# Fitting a nanobody to an ester cyclase

Target, an ester cyclase: MELIEVAKSWLKAMNEHDIDKMSSLCWKDAVGDEVAEPPPAEGSEQIATSYRELFTAYPDCAAEILNIFSGQNQVLAEVRWAGTNKGDFRGTPATGKFVDIRIAYIFKVDEKKISRITEYYDAATLARQIGLSP

Starting nanobody: EVQLVESGGGLVQAGGSLRLSCAASGSTLSDWLNRWYRQAPGKQRELVASIFSSGTADYVDSVKGRFTISRDNAENTLYLQMNSLKPEDTAVYYCWDVDPEGGGAEYWGQGTQVTVSS

Co-folded model of the target and the binder:
């Protein structure tokens, strides 16, 4: 229950684009591991920088929780993540395309704060949606 | 292209209730996400509530438990039920829609004034 509430709070803050609140839910040395985009972000400040860039490029983005459960200090949240690519992102010019993908977030929670966020998504689907591949 | 018109604002005593409506025309409300925002004098516009097309809703902490966002697809209308109003809820309230097929074009209503007297 408490683990799930920490993960829900982080996702709520992400939907509000409230980077300060997102950082407050993480340990200072938390790791952000976007598996399709190595290397992992080391520390809450690098995680915050990554989300600031994301929110600038996808100002309407949000994640709707589809499924959430916990075990052994971890929470898995399966979400619908969607947003419009309105800004340049990771060296790619803005495409104006709507992205609508499934993301699995795995939160490791130690002592009521997040120590690691791992995120999985289908990078091939993302590339097709933004017009980089067929 | 969607056009949004808010109504239902007004002057109300603290503790009172108002129901805001946002009628959409020209197109249907988004199959993704709708929101209400508000802007108090001298402050930045802030998010109040969100609703996904599935009906799942979320609220900022300052209004949770007092406000309810909903949409009626048959009437193509977004609502905000505001209960237990406080003077700090005084603001112009805006509904928001986004057109994913139009490159993420955002559409805002004209705003409706809500004034809560102490």
């Amino acid at each position: 229950m408490e683990l799930i509430e920490v993960a829900k709070s982080w996702l709520k803050a992400m939907n509000e684009h409230d980077i300060d609140k997102m950082s407050s839910l993480c340990w200072k040395d938390a790791v952000g591991d976007e598996v399709a985009e190595p290397p992992p972000a080391e520390g809450s400040e690098q995680i915050a920088t990554s989300y600031r860039e994301l929110f600038t490029a996808y100002p309407d983005c949000a994640a709707e929780i589809l499924n959430i459960f916990s075990g052994q200090n971890q929470v898995l949240a399966e979400v619908r993540w969607a947003g419009t690519n309105k800004g340049d992102f990771r060296g790619t010019p803005a495409t104006g395309k709507f992205v609508d993908i499934r993301i699995a977030y795995i939160f490791k929670v130690d002592e009521k704060k997040i120590s690691r966020i791992t995120e999985y998504y289908d990078a091939a689907t993302l590339a097709r949606q933004i017009g980089l591949s067929p | 292209e969607v056009q949004l018109v808010e109504s239902g604002g007004g002057l109300v005593q603290a503790g009172g209730s108002l129901r805001l409506s946002c009628a959409a025309s020209g197109s249907t409300l988004s199959d993704w996400l709708n929101r209400w925002y508000r802007q108090a004098p001298g402050k930045q516009r802030e998010l109040v509530a969100s609703i996904f097309s599935s009906g799942t809703a979320d609220y900022v902490d300052s209004v949770k438990g007092r406000f309810t966002i909903s949409r009626d697809n048959a009437e193509n209308t977004l609502y905000l039920q505001m209960n237990s109003l406080k003077p700090e809820d005084t603001a112009v309230y805006y509904c928001w829609d986004v057109d994913p097929e139009g490159g993420g074009a955002e559409y805002w209503g004209q705003g409706t004034q809500v004034t809560v007297s102490s």

The target site spans helix residues K12, N15 and E16, strand residues A62, A63, E64, R80, A82, T84, G96 and F98, and loop residues D60, C61 and K86. Numbering runs sequentially along each chain, without an antibody scheme.

All structures here are predicted, and every binding outcome is computed from them rather than measured. Each round changes the parent, the best binder so far.

## Contacts with the helix and loops

Binder R35, in CDR1, hydrogen-bonds to the backbone of target N15. Should R35→L be a priority when choosing binders to make? No, predicted binding falls. Leucine keeps no stable contact, probably because it lacks arginine's reach and hydrogen-bond donors.

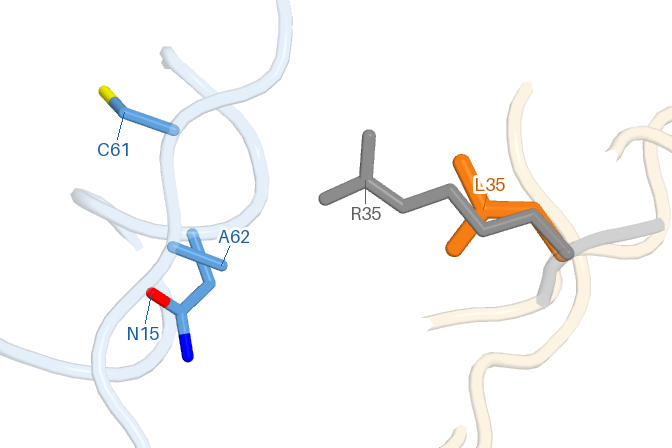
R35→L near target N15, C61 and A62, with the old side chain gray, the new one orange and target residues blue. Each close-up shows one of several predicted models, with close polar atoms joined by dashes; only those that persist from model to model count as bonds in the text.

Binder E106, in CDR3, only grazes target K86. Were the binder to carry E106→P, how would it fare? Likely far worse than the parent. Proline makes no lasting contact, and binder G104 loses its backbone hydrogen bond to K86. The rigid ring may distort the loop, and the charge complementing lysine is gone.

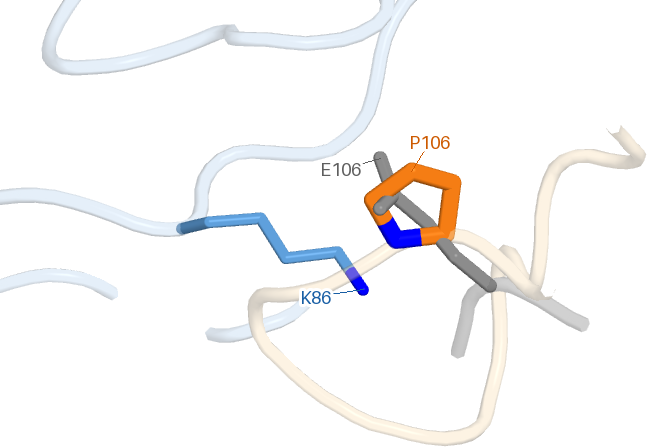
E106→P near target K86.

Binder Y59, in CDR2, hydrogen-bonds through its backbone to target K12. Is the Y59→E variant predicted to bind more strongly or more weakly? More strongly, so it becomes the parent.

The backbone bond persists, binder D58 gains a salt bridge to K12, and binder V60 settles against target E16. Elsewhere, binder T56 and G104 lose their hydrogen bonds, and binder E106 nears the like-charged target D60. Extra negative charge around K12 may help, though the effect looks indirect.

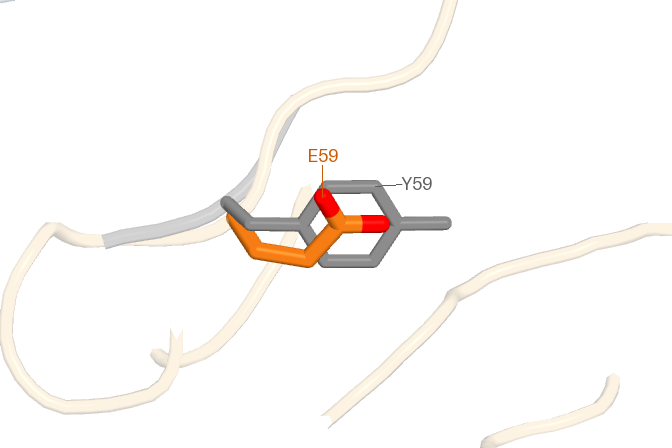
Y59→E, with no target residue near enough to draw.

In CDR3, binder P100 rests on target F98, while G104 skims target D60, T84 and F98. Would P100→L + G104→H hurt binding? Yes, it is predicted to. Leucine still meets F98, histidine lies against target T84, K97 and F98, and binder E106 moves away from D60. Added bulk may disturb the loop, but neither change can be singled out.

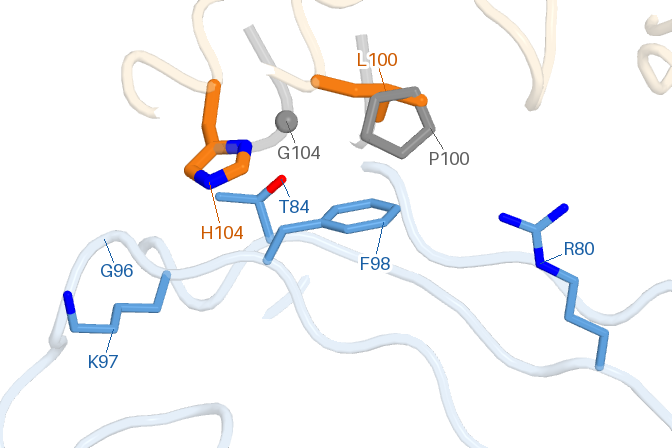
P100→L + G104→H among target R80, T84, G96, K97 and F98.

Binder D31, in CDR1, brushes target R80, and binder E106 now forms a salt bridge with target K86 while sitting near target D60. True or false: D31→Y + E106→R would outperform the parent. False, it is predicted to bind far more weakly. Tyrosine finds no stable partner, and arginine only grazes D60. Losing the salt bridge is a plausible cause, though both changes remove an acid near a basic target residue.

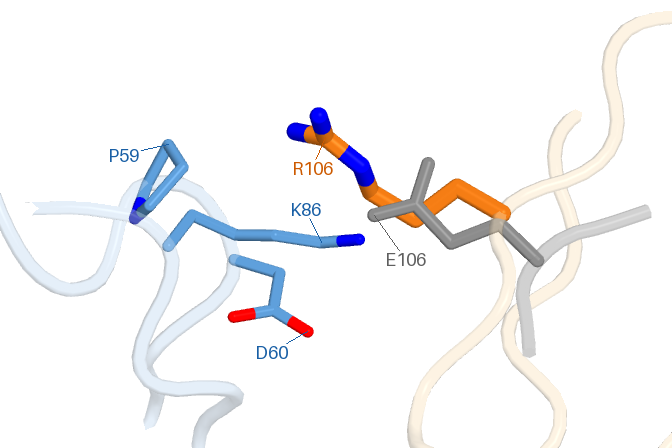
E106→R near target P59, D60 and K86.

## Across the strands and back to the helix

Binder P100 leans on the ring of target F98. Does P100→T deserve priority? Not particularly: predicted binding is about the same, and the parent stays. Threonine keeps the contact, suggesting that another compact side chain can serve here.

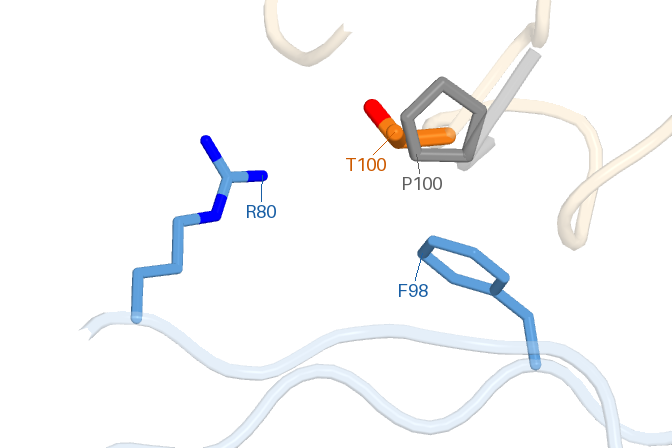
P100→T near target R80 and F98.

Binder F52, in CDR2, covers target A62, A63 and E64. How would a binder carrying F52→W fare? Likely on par with the parent, which is kept. Tryptophan holds A63 and E64 and trades A62 for target N15, so either aromatic seems to suit this surface.

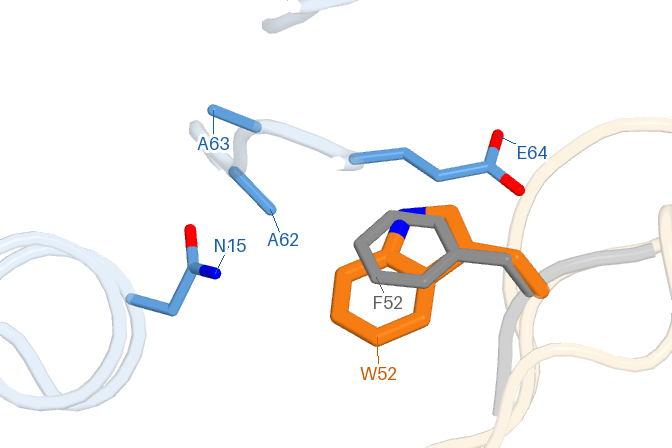
F52→W against target N15, A62, A63 and E64.

Binder D58, in CDR2, lies against target K12 in a salt bridge, but is also near the like-charged target E16. Binder E101, in CDR3, has no stable contact. Which better describes D58→E + E101→S, a stronger binder or a weaker one? A stronger one in the prediction, and both changes carry forward.

E58 still lies against K12, gives up the salt bridge and hydrogen-bonds to target N15. The like-charge pairing with E16 disappears, as does one between binder K64 and K12. Glutamate's extra length may place its charge better, but S101 could contribute despite making no lasting contact.

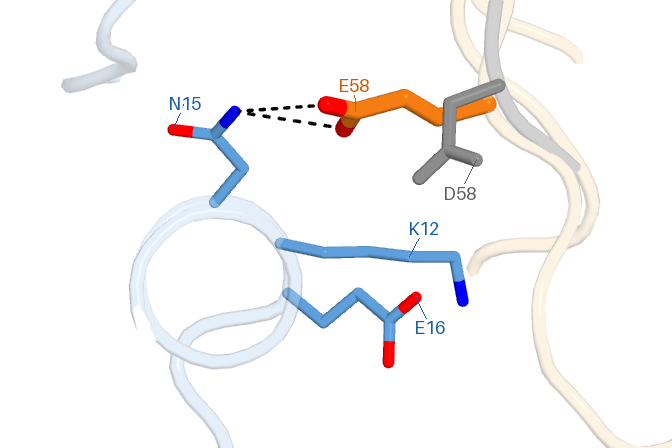
D58→E beside target K12, N15 and E16.

Binder V98, in CDR3, only just reaches target D60. Would V98→I hurt binding? No, it is predicted to help, and this variant becomes the parent. Isoleucine sits snugly against D60, its extra carbon probably filling a small gap while preserving valine's branched shape.

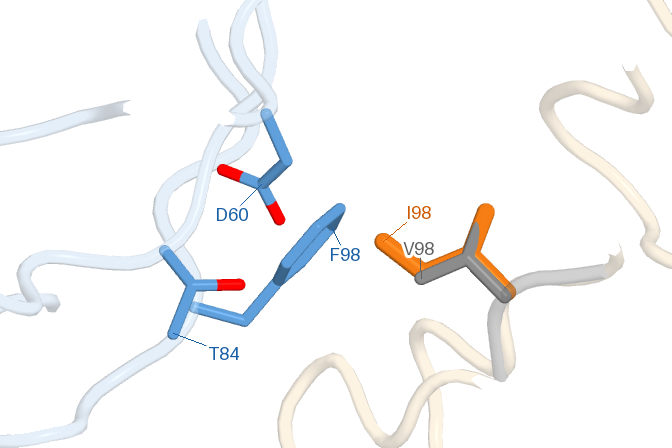
V98→I beside target D60, T84 and F98.

## CDR1 and its neighbors on the strands

Binder W32, in CDR1, now spreads across target A62, A63, E64, R80 and A82. True or false: W32→Q would outperform the parent. False, predicted binding is far weaker, and the model cannot place the binder with confidence. The broad ring probably anchors the complex on the alanines and the carbon stems of the charged residues, a surface that glutamine covers poorly.

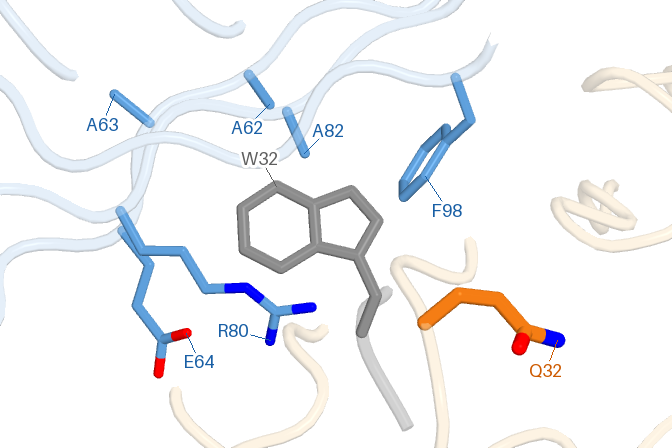
W32→Q near target A62, A63, E64, R80, A82 and F98.

Binder L33, in CDR1, grazes target A62, and binder I98 rests against target D60. Should L33→W + I98→R go to the front of the queue? No, predicted binding falls sharply.

W33 covers target A62, A63, E64, R80 and A82 and hydrogen-bonds to E64. R98 forms a salt bridge with D60, hydrogen-bonds to target T84 and meets target F98. Binder R35 and S54 also gain hydrogen bonds. However, binder W32 leaves A62 and E64 for F98, and binder D31 loses a backbone bond to R80. Displacing W32 may outweigh the gains, though the two changes are not separated.

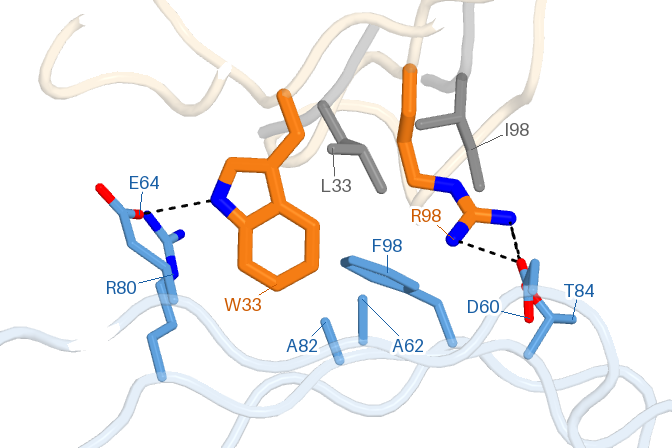
L33→W + I98→R among target D60, A62, E64, R80, A82, T84 and F98.

Binder W32 spans the strand patch from target A62 to A82, while binder S53, in CDR2, brushes target R80. Were the binder to carry W32→Q + S53→E, how would it fare? Likely far worse, with no reliable placement on the target. W32→Q alone does the same, so glutamate evidently offers no rescue, and its own effect is unknown.

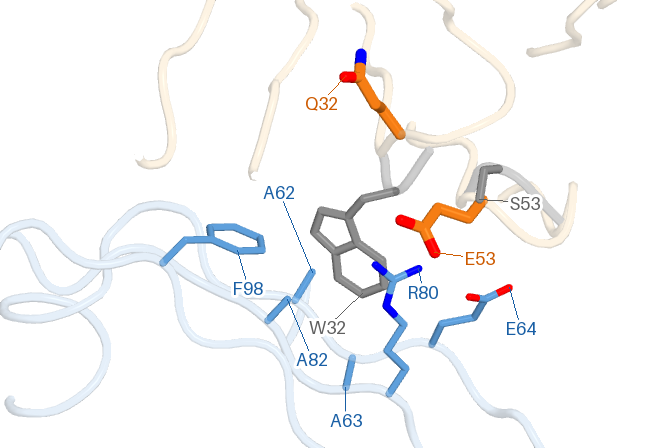
W32→Q + S53→E laid onto the parent's pose, near target A62, A63, E64, R80, A82 and F98.

## CDR2, CDR3 and the surface around target F98

Binder S54, in CDR2, hydrogen-bonds to target E64, and binder G104 skims target D60, T84 and F98. Is S54→D + G104→L predicted to be stronger or weaker than the parent? Far weaker, and its position on the target is uncertain. Aspartate could repel E64 and leucine could crowd CDR3, but this round cannot divide the blame.

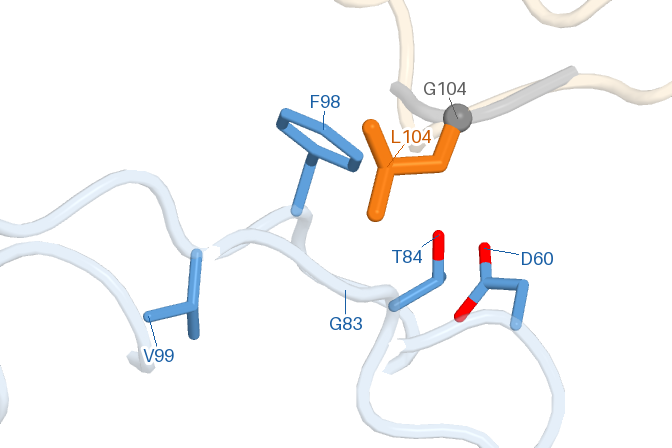
G104→L laid onto the parent's pose, near target D60, G83, T84, F98 and V99.

Binder P100 still rests on target F98. Would P100→T hurt this newer parent? No, likely no real effect, and proline stays. Threonine again preserves the contact, so proline's ring appears dispensable.

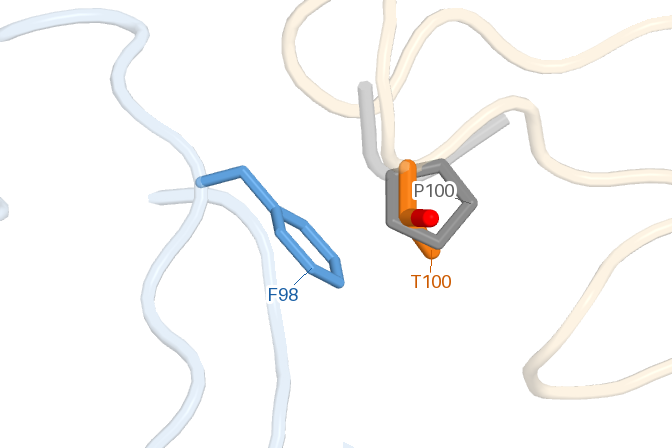
P100→T beside target F98.

Binder G103, in CDR3, lightly touches target T84, G96 and F98. True or false: G103→Y would outperform the parent. False, the two are predicted to roughly tie, and glycine stays. Tyrosine lies against target G96 and K97, binder W32 and I98 reach F98, and binder G102 forms a backbone-to-backbone hydrogen bond with it. The contacts do not explain why these additions bring no gain.

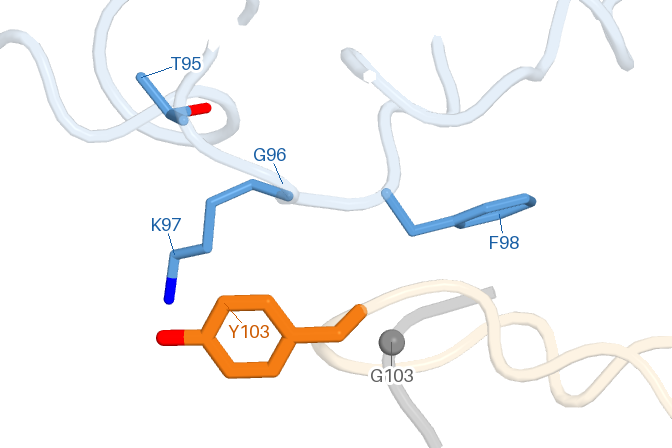
G103→Y near target T95, G96, K97 and F98.

## Around target D60 and A62

Binder L33 makes only glancing contact with target A62. Is L33→F worth prioritizing? No, predicted binding drops steeply. Phenylalanine presses on A62, and binder W32 gains contact with target F98, as it does in the variant carrying W33. An aromatic here may disturb CDR1, although the harmless G103→Y also brings W32 to F98, so that contact alone is no explanation.

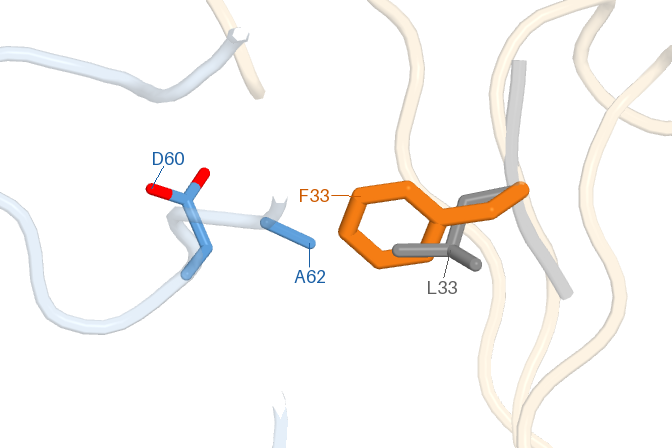
L33→F near target D60 and A62.

Binder G104 sits lightly by target D60, T84 and F98. How would the binder fare with G104→L alone? Likely far worse than the parent. Leucine meets target G96, binder W32 reaches F98 and binder W96 reaches D60, while binder E58 no longer lies against target K12. Every variant replacing G104 loses ground, suggesting that the loop needs glycine's small size or backbone freedom.

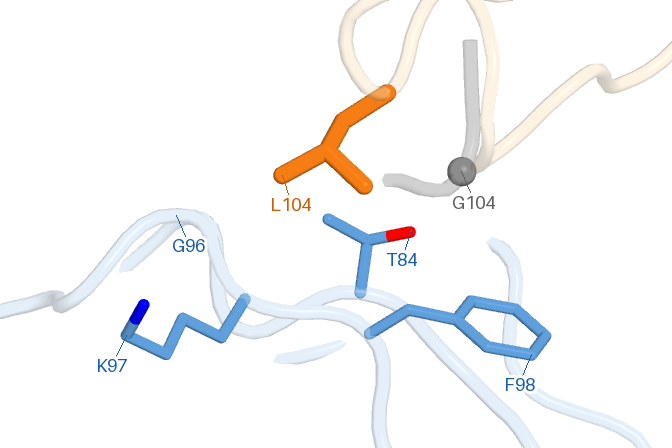
G104→L near target T84, G96, K97 and F98.

## What this target wants

The best design carries D58→E + Y59→E + V98→I + E101→S. It has a confidently modelled interface and is predicted to bind far better than the start.

Final nanobody: EVQLVESGGGLVQAGGSLRLSCAASGSTLSDWLNRWYRQAPGKQRELVASIFSSGTAEEVDSVKGRFTISRDNAENTLYLQMNSLKPEDTAVYYCWDIDPSGGGAEYWGQGTQVTVSS

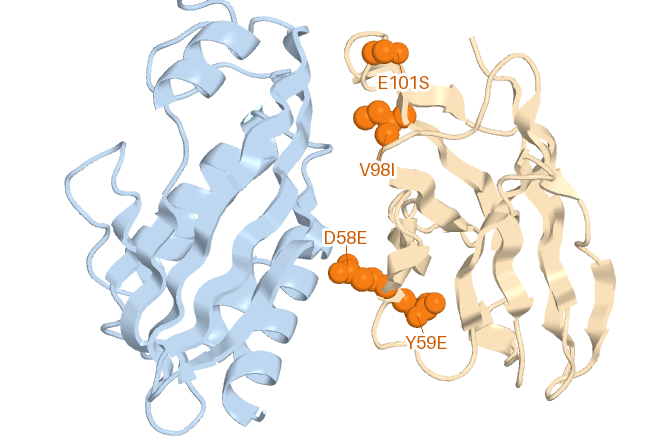
The final complex, with the target pale blue, the binder pale orange and side chains that differ from the start as orange spheres.

On the target's strands, the predictions favor tryptophan at binder position 32, either tested aromatic at 52, and a compact residue at 100 against target F98. Binder S54 supplies a hydrogen bond to target E64, and the backbone of binder D31 supplies one to target R80.

At the helix, they favor acidic binder residues at 58, 59 and 61 around target K12, with binder R35 bonding to target N15 and binder L47 and V60 resting on target E16. In CDR3, they favor isoleucine at 98 against target D60, glycine at 104, and glutamate at 106 for target K86.

They disfavor replacing binder W32 or R35, aromatics at 33, bulk at 104, and proline or arginine at 106. Extra contacts alone do not reliably improve predicted binding, and the gains here come from modest adjustments around the existing anchors.